# Fitting a helical minibinder to a peptidase M15C domain

The surface covered by the binder lay across helices and neighboring loops of the target, a peptidase M15C domain-containing protein from Oceanospirillaceae. Leucines and a phenylalanine formed a nonpolar patch there, accompanied by polar and charged side chains, many of them acidic. An 80-residue minibinder met this surface with two helices.

Target sequence: MSQGNGYVLGARSKQRLLSCHPDLVEVVDLAIQLTTTDFTVLETTRSPSHQQLRVSQGKSKTLNSRHLPKIPKANPTLGAVAHAVDLGAWVNGTVAWDWMHYFVIADAIKTAAEFLKVPIRWGGCWDYLDHYDNAEQAYHAYLRRKQKAGETPFTDGPHFELCWKAYPV

Starting binder sequence: SKELVTLFKNYIMQVQILFRAYIKKGQEIIANGGSKSAEEVVQELKDLYENYIEKMRPNFKMYLQEVAKQMKKEAAEAQQ

The predicted pose of the binder on its target:
Amino acid sequence: MSQGNGYVLGARSKQRLLSCHPDLVEVVDLAIQLTTTDFTVLETTRSPSHQQLRVSQGKSKTLNSRHLPKIPKANPTLGAVAHAVDLGAWVNGTVAWDWMHYFVIADAIKTAAEFLKVPIRWGGCWDYLDHYDNAEQAYHAYLRRKQKAGETPFTDGPHFELCWKAYPV
Amino acid sequence: SKELVTLFKNYIMQVQILFRAYIKKGQEIIANGGSKSAEEVVQELKDLYENYIEKMRPNFKMYLQEVAKQMKKEAAEAQQ
């Protein structure tokens, strides 16, 4: 009977999702109903030259981003689609960046993804959300893993991507 | 406290949303079943049910973790 907290994806967010793998869209559509923090779709598809720029600026660690449009091997008739989405916390009419919001959004994505059997890797932990009890646990596990390795963590709280193994290109 | 009641209400709302999603998926399986064997349709309905049941446990666990965290916060604030 309840429709969640009343959050719905806006027109721009829906437009950006048109270029995404439909399984990722389904996860986001369920997550917006589950979440207690509203969100907007910041980015889906990205060009190779834009990805190159982001790597040169230190905003990404790879040229092989799941944001690049690729043809899914399991369903080539979909054409080239994005296998990643960036979600921004939408608070008081603007994008908010506090980690608390991204834990809430990632928990909603985790719940949706597990229900739909769509494995999702999250930029807050660079691992699959179904490996953890919640997003905050996943985030701290990543930080501890990097500390133990003597490496600087690179976190991307808005970023969600389809599992490479389950969604090969 | 108001915060604990809100956590419970949010949990119940999430249960309702997931149950409606389960119903919708079941209806889609049946509606699309004309192109599938009866055995395939039955297996899909079974898998859907088993997945729904299995995923409700982690969702409840997350709720209990939020309750424990909020109770710790309230206990700390009461000591100030």

All structures and changes in binding described here were computed, and none was measured experimentally. Each round compared a single binder mutation with the reference, meaning the best design up to that point.

## Round 1: Position 14

Mutating glutamine 14 to leucine was predicted to diminish binding sharply. Gln14, on the binder's first helix, had rested against the target's Leu34 and hydrogen-bonded to its backbone. The mutant could not be placed reliably, but leucine's side chain cannot form that bond, a likely reason for the loss.

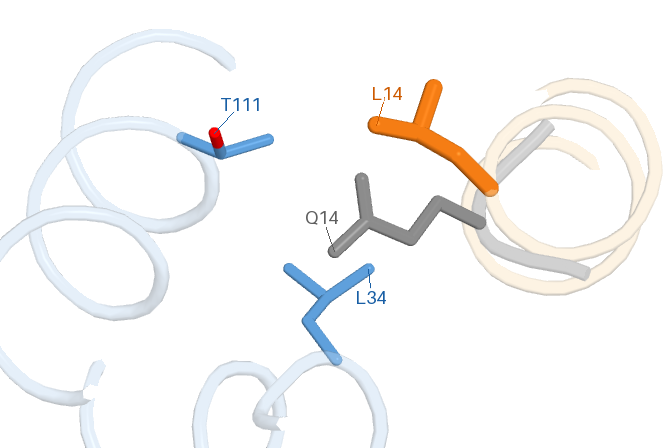
Glutamine 14 to leucine, with the old side chain in gray, the new one in orange, and the target's Leu34 and Thr111 in blue. In every panel, a dashed line is a polar contact in that particular model; a bond that most other predictions lack is treated as absent in the text.

## Round 2: Position 10

The change of asparagine 10 to serine scored below the reference. Asn10, also on the first helix, had leaned on Thr36 in a target loop. Serine may have been too short to keep that contact, although the mutant's placement was too uncertain to tell.

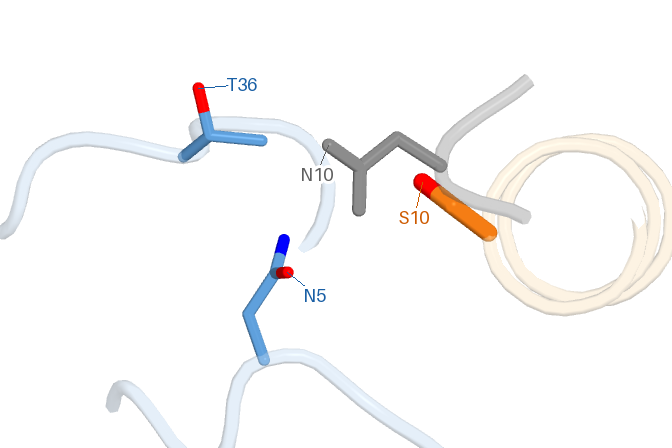
Asparagine 10 to serine, shown with the target's Asn5 and Thr36.

## Round 3: Position 10

A mutation of asparagine 10 to aspartate was computed to be unfavorable. No dependable model of the complex emerged. Because aspartate is about the size of asparagine, the cost plausibly came from putting a negative charge in place of a neutral amide beside the target's Thr36.

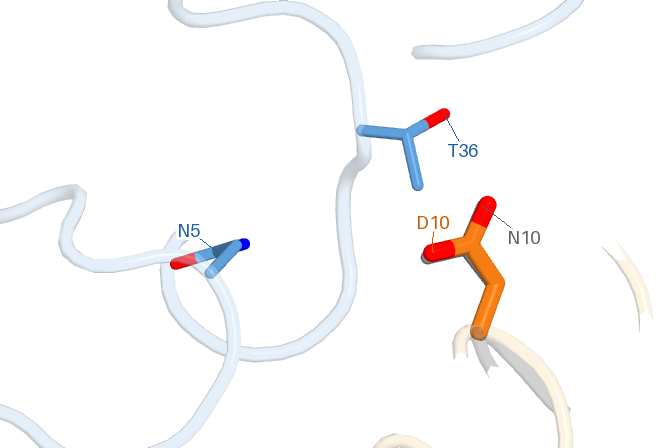
Asparagine 10 to aspartate, near Asn5 and Thr36 of the target.

## Round 4: Position 51

Changing asparagine 51 to lysine was predicted to be very harmful. From the binder's second helix, Asn51 had hydrogen-bonded to the backbone of the target's Phe115 and touched its Lys117. The new arrangement was uncertain, but a long, positive lysine could have both overshot the backbone and repelled the target's lysine.

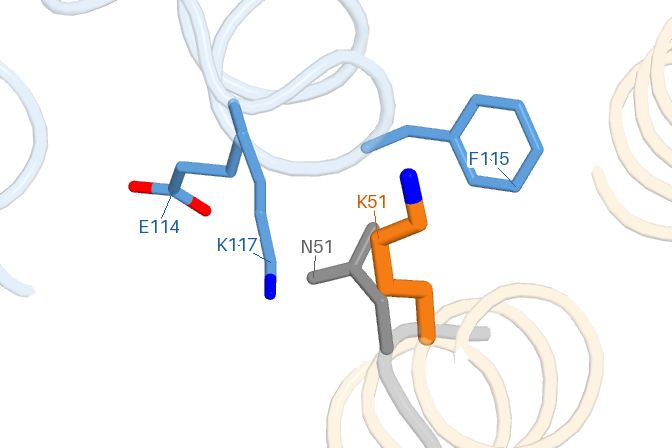
Asparagine 51 to lysine, with the target's Glu114, Phe115 and Lys117.

## Round 5: Position 17

With a mutation of isoleucine 17 to glutamate, the design scored far below the reference. Ile17, on the first helix, had nestled against the target's Gly4, Gln33 and Leu34. The mutant had no trustworthy bound position. Stripping water from a carboxylate is costly, and these neighbors offered no positive charge in return, which may explain the drop.

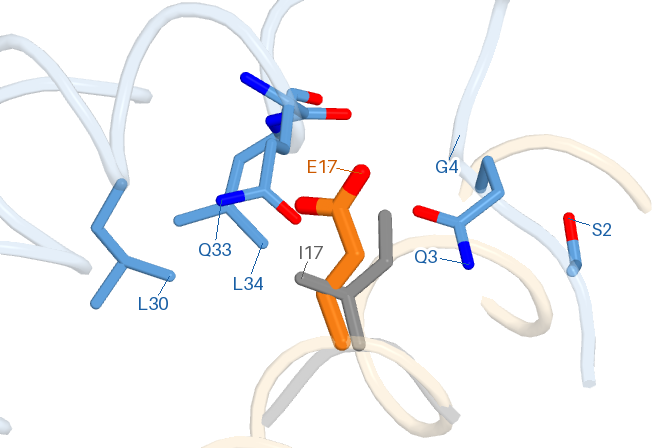
Isoleucine 17 to glutamate, overlaid on the reference, with target residues including Gly4, Gln33 and Leu34.

## Round 6: Position 51

Converting asparagine 51 to tryptophan was computed to be strongly unfavorable. The new contacts could not be established, but the large indole probably could not reproduce asparagine's hydrogen bond to the backbone of the target's Phe115. Tryptophan is uncharged, so this result and the lysine result together pointed to size and bonding geometry more than to charge alone.

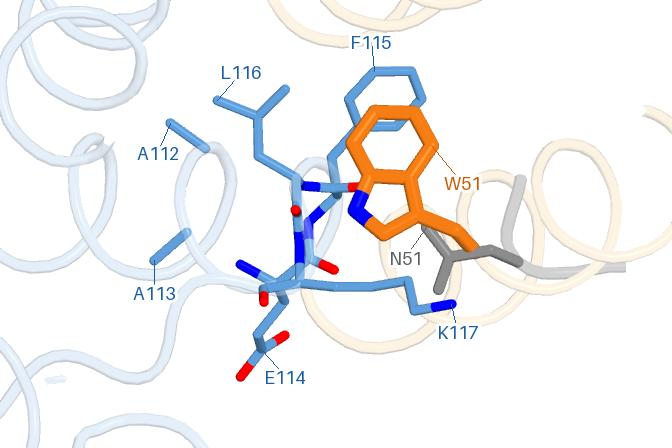
Asparagine 51 to tryptophan, superimposed on the reference beside the target's Ala112 through Lys117.

## Round 7: Position 17

The mutation of isoleucine 17 to phenylalanine was predicted to diminish binding greatly. It left the binder without a well-defined placement. Both residues are hydrophobic, so shape was the likelier problem: the space by the target's Gly4, Gln33 and Leu34 may have been too tight for a rigid ring.

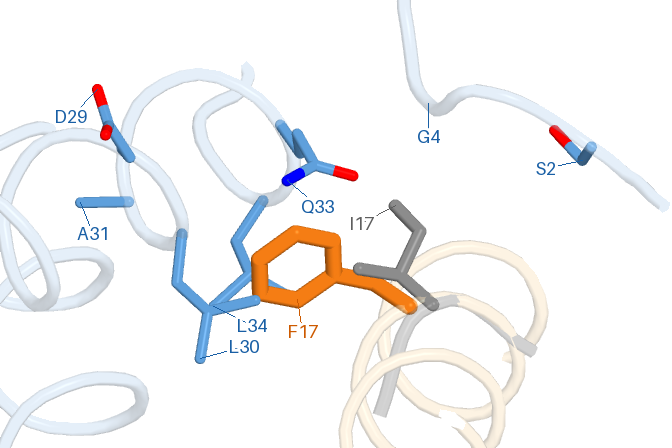
Isoleucine 17 to phenylalanine, overlaid on the reference, among target residues including Gly4, Leu30, Gln33 and Leu34.

## Round 8: Position 17

Changing isoleucine 17 to valine was predicted to boost binding. Valine kept the contacts with the target's Gln33 and Leu34 but no longer reached its Gly4, and the binder's Met13 lost touch with the target's Asn5. Lost contacts do not by themselves explain a gain, though a branched, nonpolar side chain one carbon smaller may have sat more comfortably in a tight space. This variant replaced the starting design as the reference.

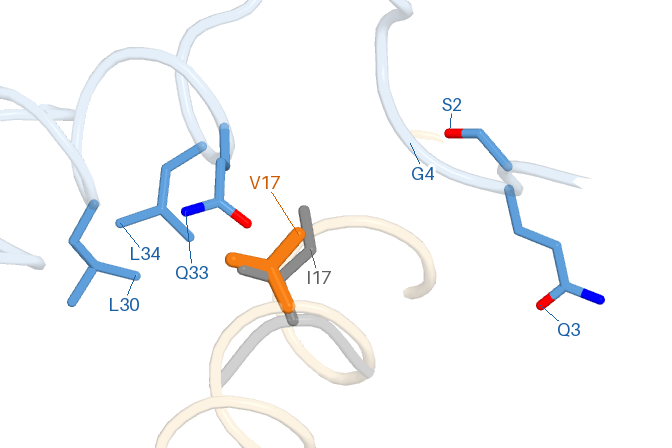
Isoleucine 17 to valine, with nearby target residues including Gly4, Leu30, Gln33 and Leu34.

## Round 9: Position 69

Mutating lysine 69 to alanine was computed to be highly unfavorable. Lys69, far along the second helix, had formed a salt bridge with the target's Glu136. Alanine has neither the reach nor the charge for that pairing, whose loss was the probable cause, although the mutant complex could not be modelled with confidence.

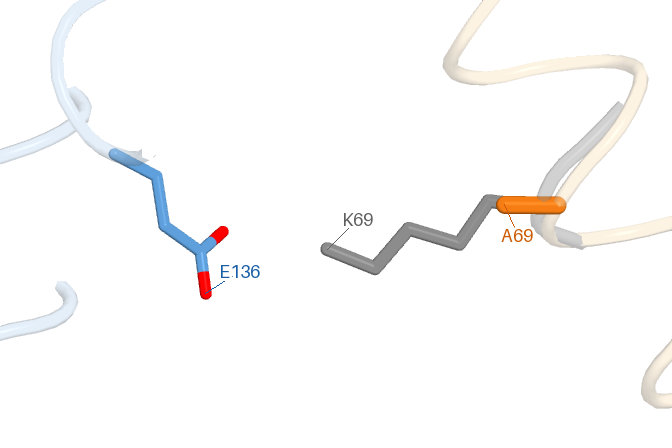
Lysine 69 to alanine, superimposed on the reference, with the target's Glu136.

## Round 10: Position 55

The mutation of lysine 55 to valine scored far above the reference. On the second helix, valine lay against the target's Glu114 and Phe115, just as lysine had. The difference appeared around it, where the binder's Tyr22, Lys25 and Leu48 all came into contact with that same phenylalanine. A compact nonpolar side chain may have let both helices close around the ring. Val55 was carried forward alongside Val17.

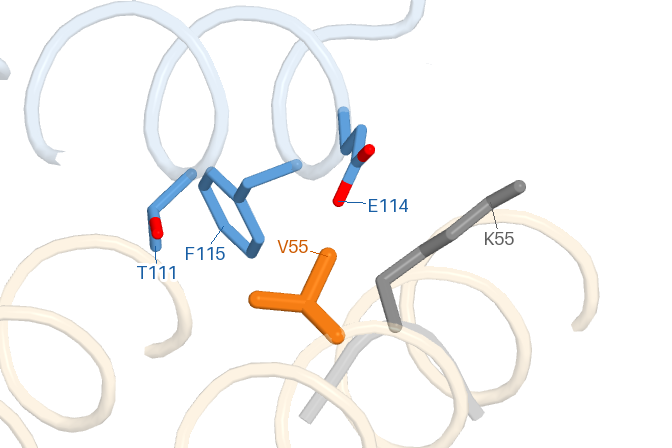
Lysine 55 to valine, beside the target's Thr111, Glu114 and Phe115.

## Round 11: Position 18

Switching leucine 18 to arginine was predicted to be severely harmful. Leu18 had extended from the first helix to the target's Leu34, Thr111 and Phe115. Where the mutant would sit was unclear, but this largely nonpolar spot was presumably ill suited to a longer side chain carrying a charge.

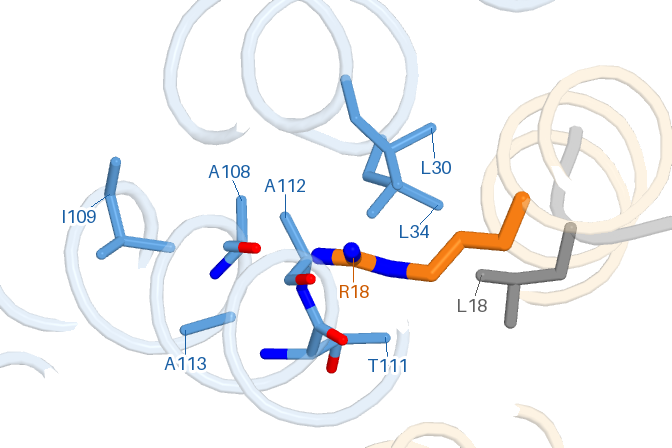
Leucine 18 to arginine, overlaid on the reference, with target residues including Leu30, Leu34 and Thr111.

## Round 12: Position 17

A change of valine 17 to serine was computed to be unfavorable. Serine still touched the target's Gln33 and added a hydrogen bond to its backbone, but gave up the target's Leu34, which the binder's Met13 now contacted. These additions apparently did not repay the loss of valine's nonpolar packing, so Val17 stayed. An extra hydrogen bond need not help, since both partners must first give up bonds to water.

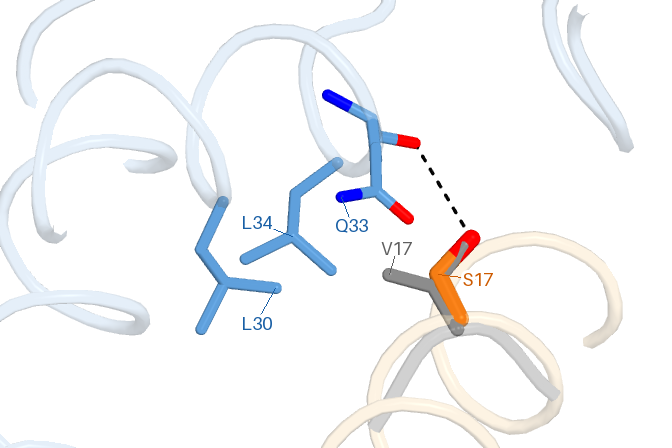
Valine 17 to serine, shown with Leu30, Gln33 and Leu34 of the target.

## Round 13: Position 58

Mutating proline 58 to lysine was predicted to boost binding substantially. Both residues only grazed the target's Glu114, and the binder's Leu18 lost contact with the target's Phe115, so the contacts did not explain the gain. Position 58 lay within the second helix, however, and proline lacks the backbone amide hydrogen that helical bonding needs. Lysine may have steadied the helix, and its charge may also have suited the acidic surface nearby. Lys58 joined Val17 and Val55 in the reference.

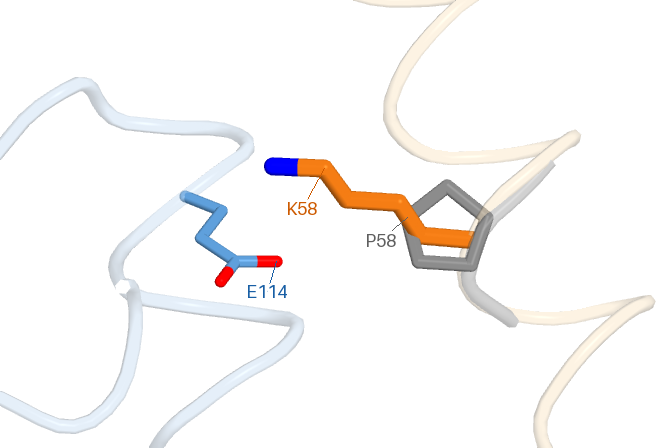
Proline 58 to lysine, near the target's Glu114.

## Round 14: Position 35

The mutation of serine 35 to glycine scored about level with the reference. Neither residue made a lasting contact with the target from this part of the first helix, consistent with the lack of effect. Ser35 was retained.

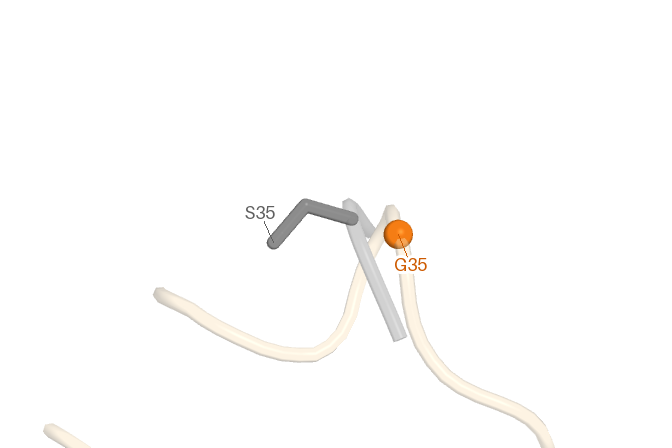
Serine 35 to glycine, with no target residue near enough to be drawn.

## Round 15: Position 10

Changing asparagine 10 to isoleucine was predicted to be harmless, with no clear gain. Isoleucine rested on the target's Thr36 as asparagine had. Set beside serine and aspartate, this suggested that the position needed enough bulk and no negative charge, while the amide itself was dispensable. The reference kept Asn10.

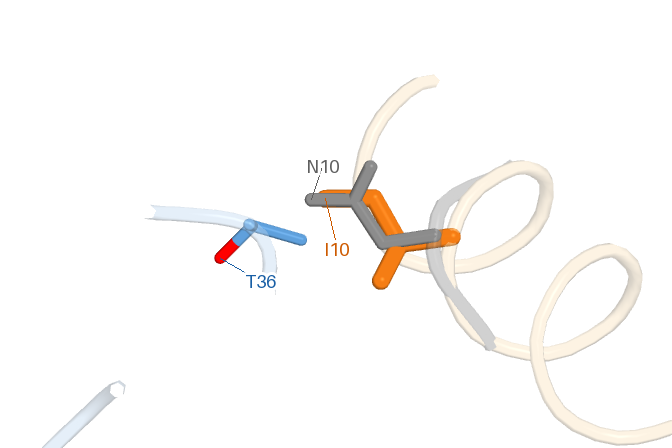
Asparagine 10 to isoleucine, next to the target's Thr36.

## Round 16: Position 69

Converting lysine 69 to arginine was computed to be essentially neutral. Arginine preserved the salt bridge to the target's Glu136. The contrast with alanine implied that a positive charge on a long side chain mattered more than which group carried it. Lys69 remained in place.

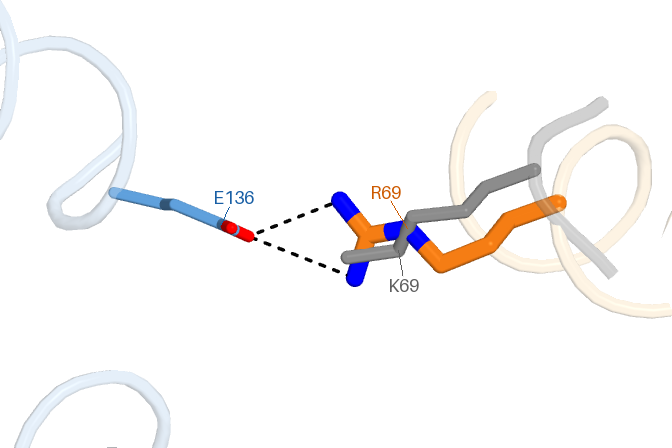
Lysine 69 to arginine, shown with Glu136 of the target.

## The resulting design

The best design overall combined isoleucine 17 to valine, lysine 55 to valine and proline 58 to lysine. It scored far above the starting design, and its interface was predicted with confidence.

Final binder sequence: SKELVTLFKNYIMQVQVLFRAYIKKGQEIIANGGSKSAEEVVQELKDLYENYIEVMRKNFKMYLQEVAKQMKKEAAEAQQ

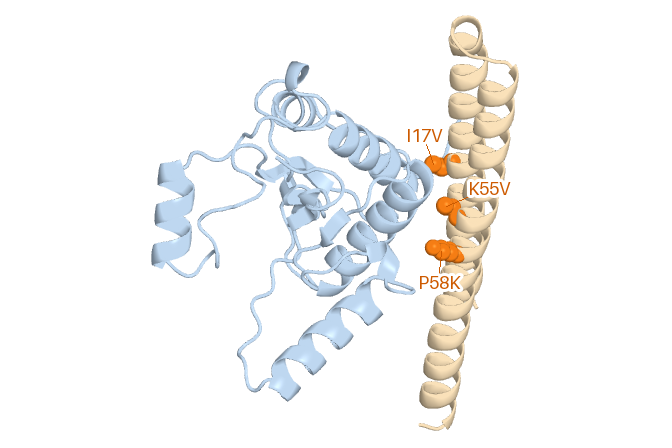
The whole final complex, with the target in pale blue, the binder in pale orange, and the side chains that differ from the start as orange spheres.

## What this target wants from a binder

The predictions favored closely fitted nonpolar side chains around the target's Leu34 and Phe115. Valine did best at binder position 17, where glutamate, phenylalanine and serine were all unfavorable. Leucine was much preferred to arginine at 18, and valine to lysine at 55. In the final model, the binder's Ala21, Tyr22, Lys25, Leu48, Tyr52 and Val55 surrounded the target's Phe115.

Around this core, the predictions favored specific polar partners. The binder's Gln14 bonded to the target backbone at Leu34, and its Asn51 to the target backbone at Glu114 and Phe115. Position 69 called for lysine or arginine opposite the target's Glu136, and position 10 for a medium-sized, uncharged residue against the target's Thr36. The final model also paired the binder's Arg20, Lys25, Lys61 and Gln65 with the target's Gln3, Glu26, Asp133 and Asn134, respectively, though no mutation tested those links.

The predictions argued against putting charge into the nonpolar patch, crowding position 17, trading the backbone-binding amides for bulky or nonpolar groups, and removing the positive charge at 69. They also strongly favored lysine over proline at 58, probably because even a residue at the margin of the interface can shape the helix that presents the others.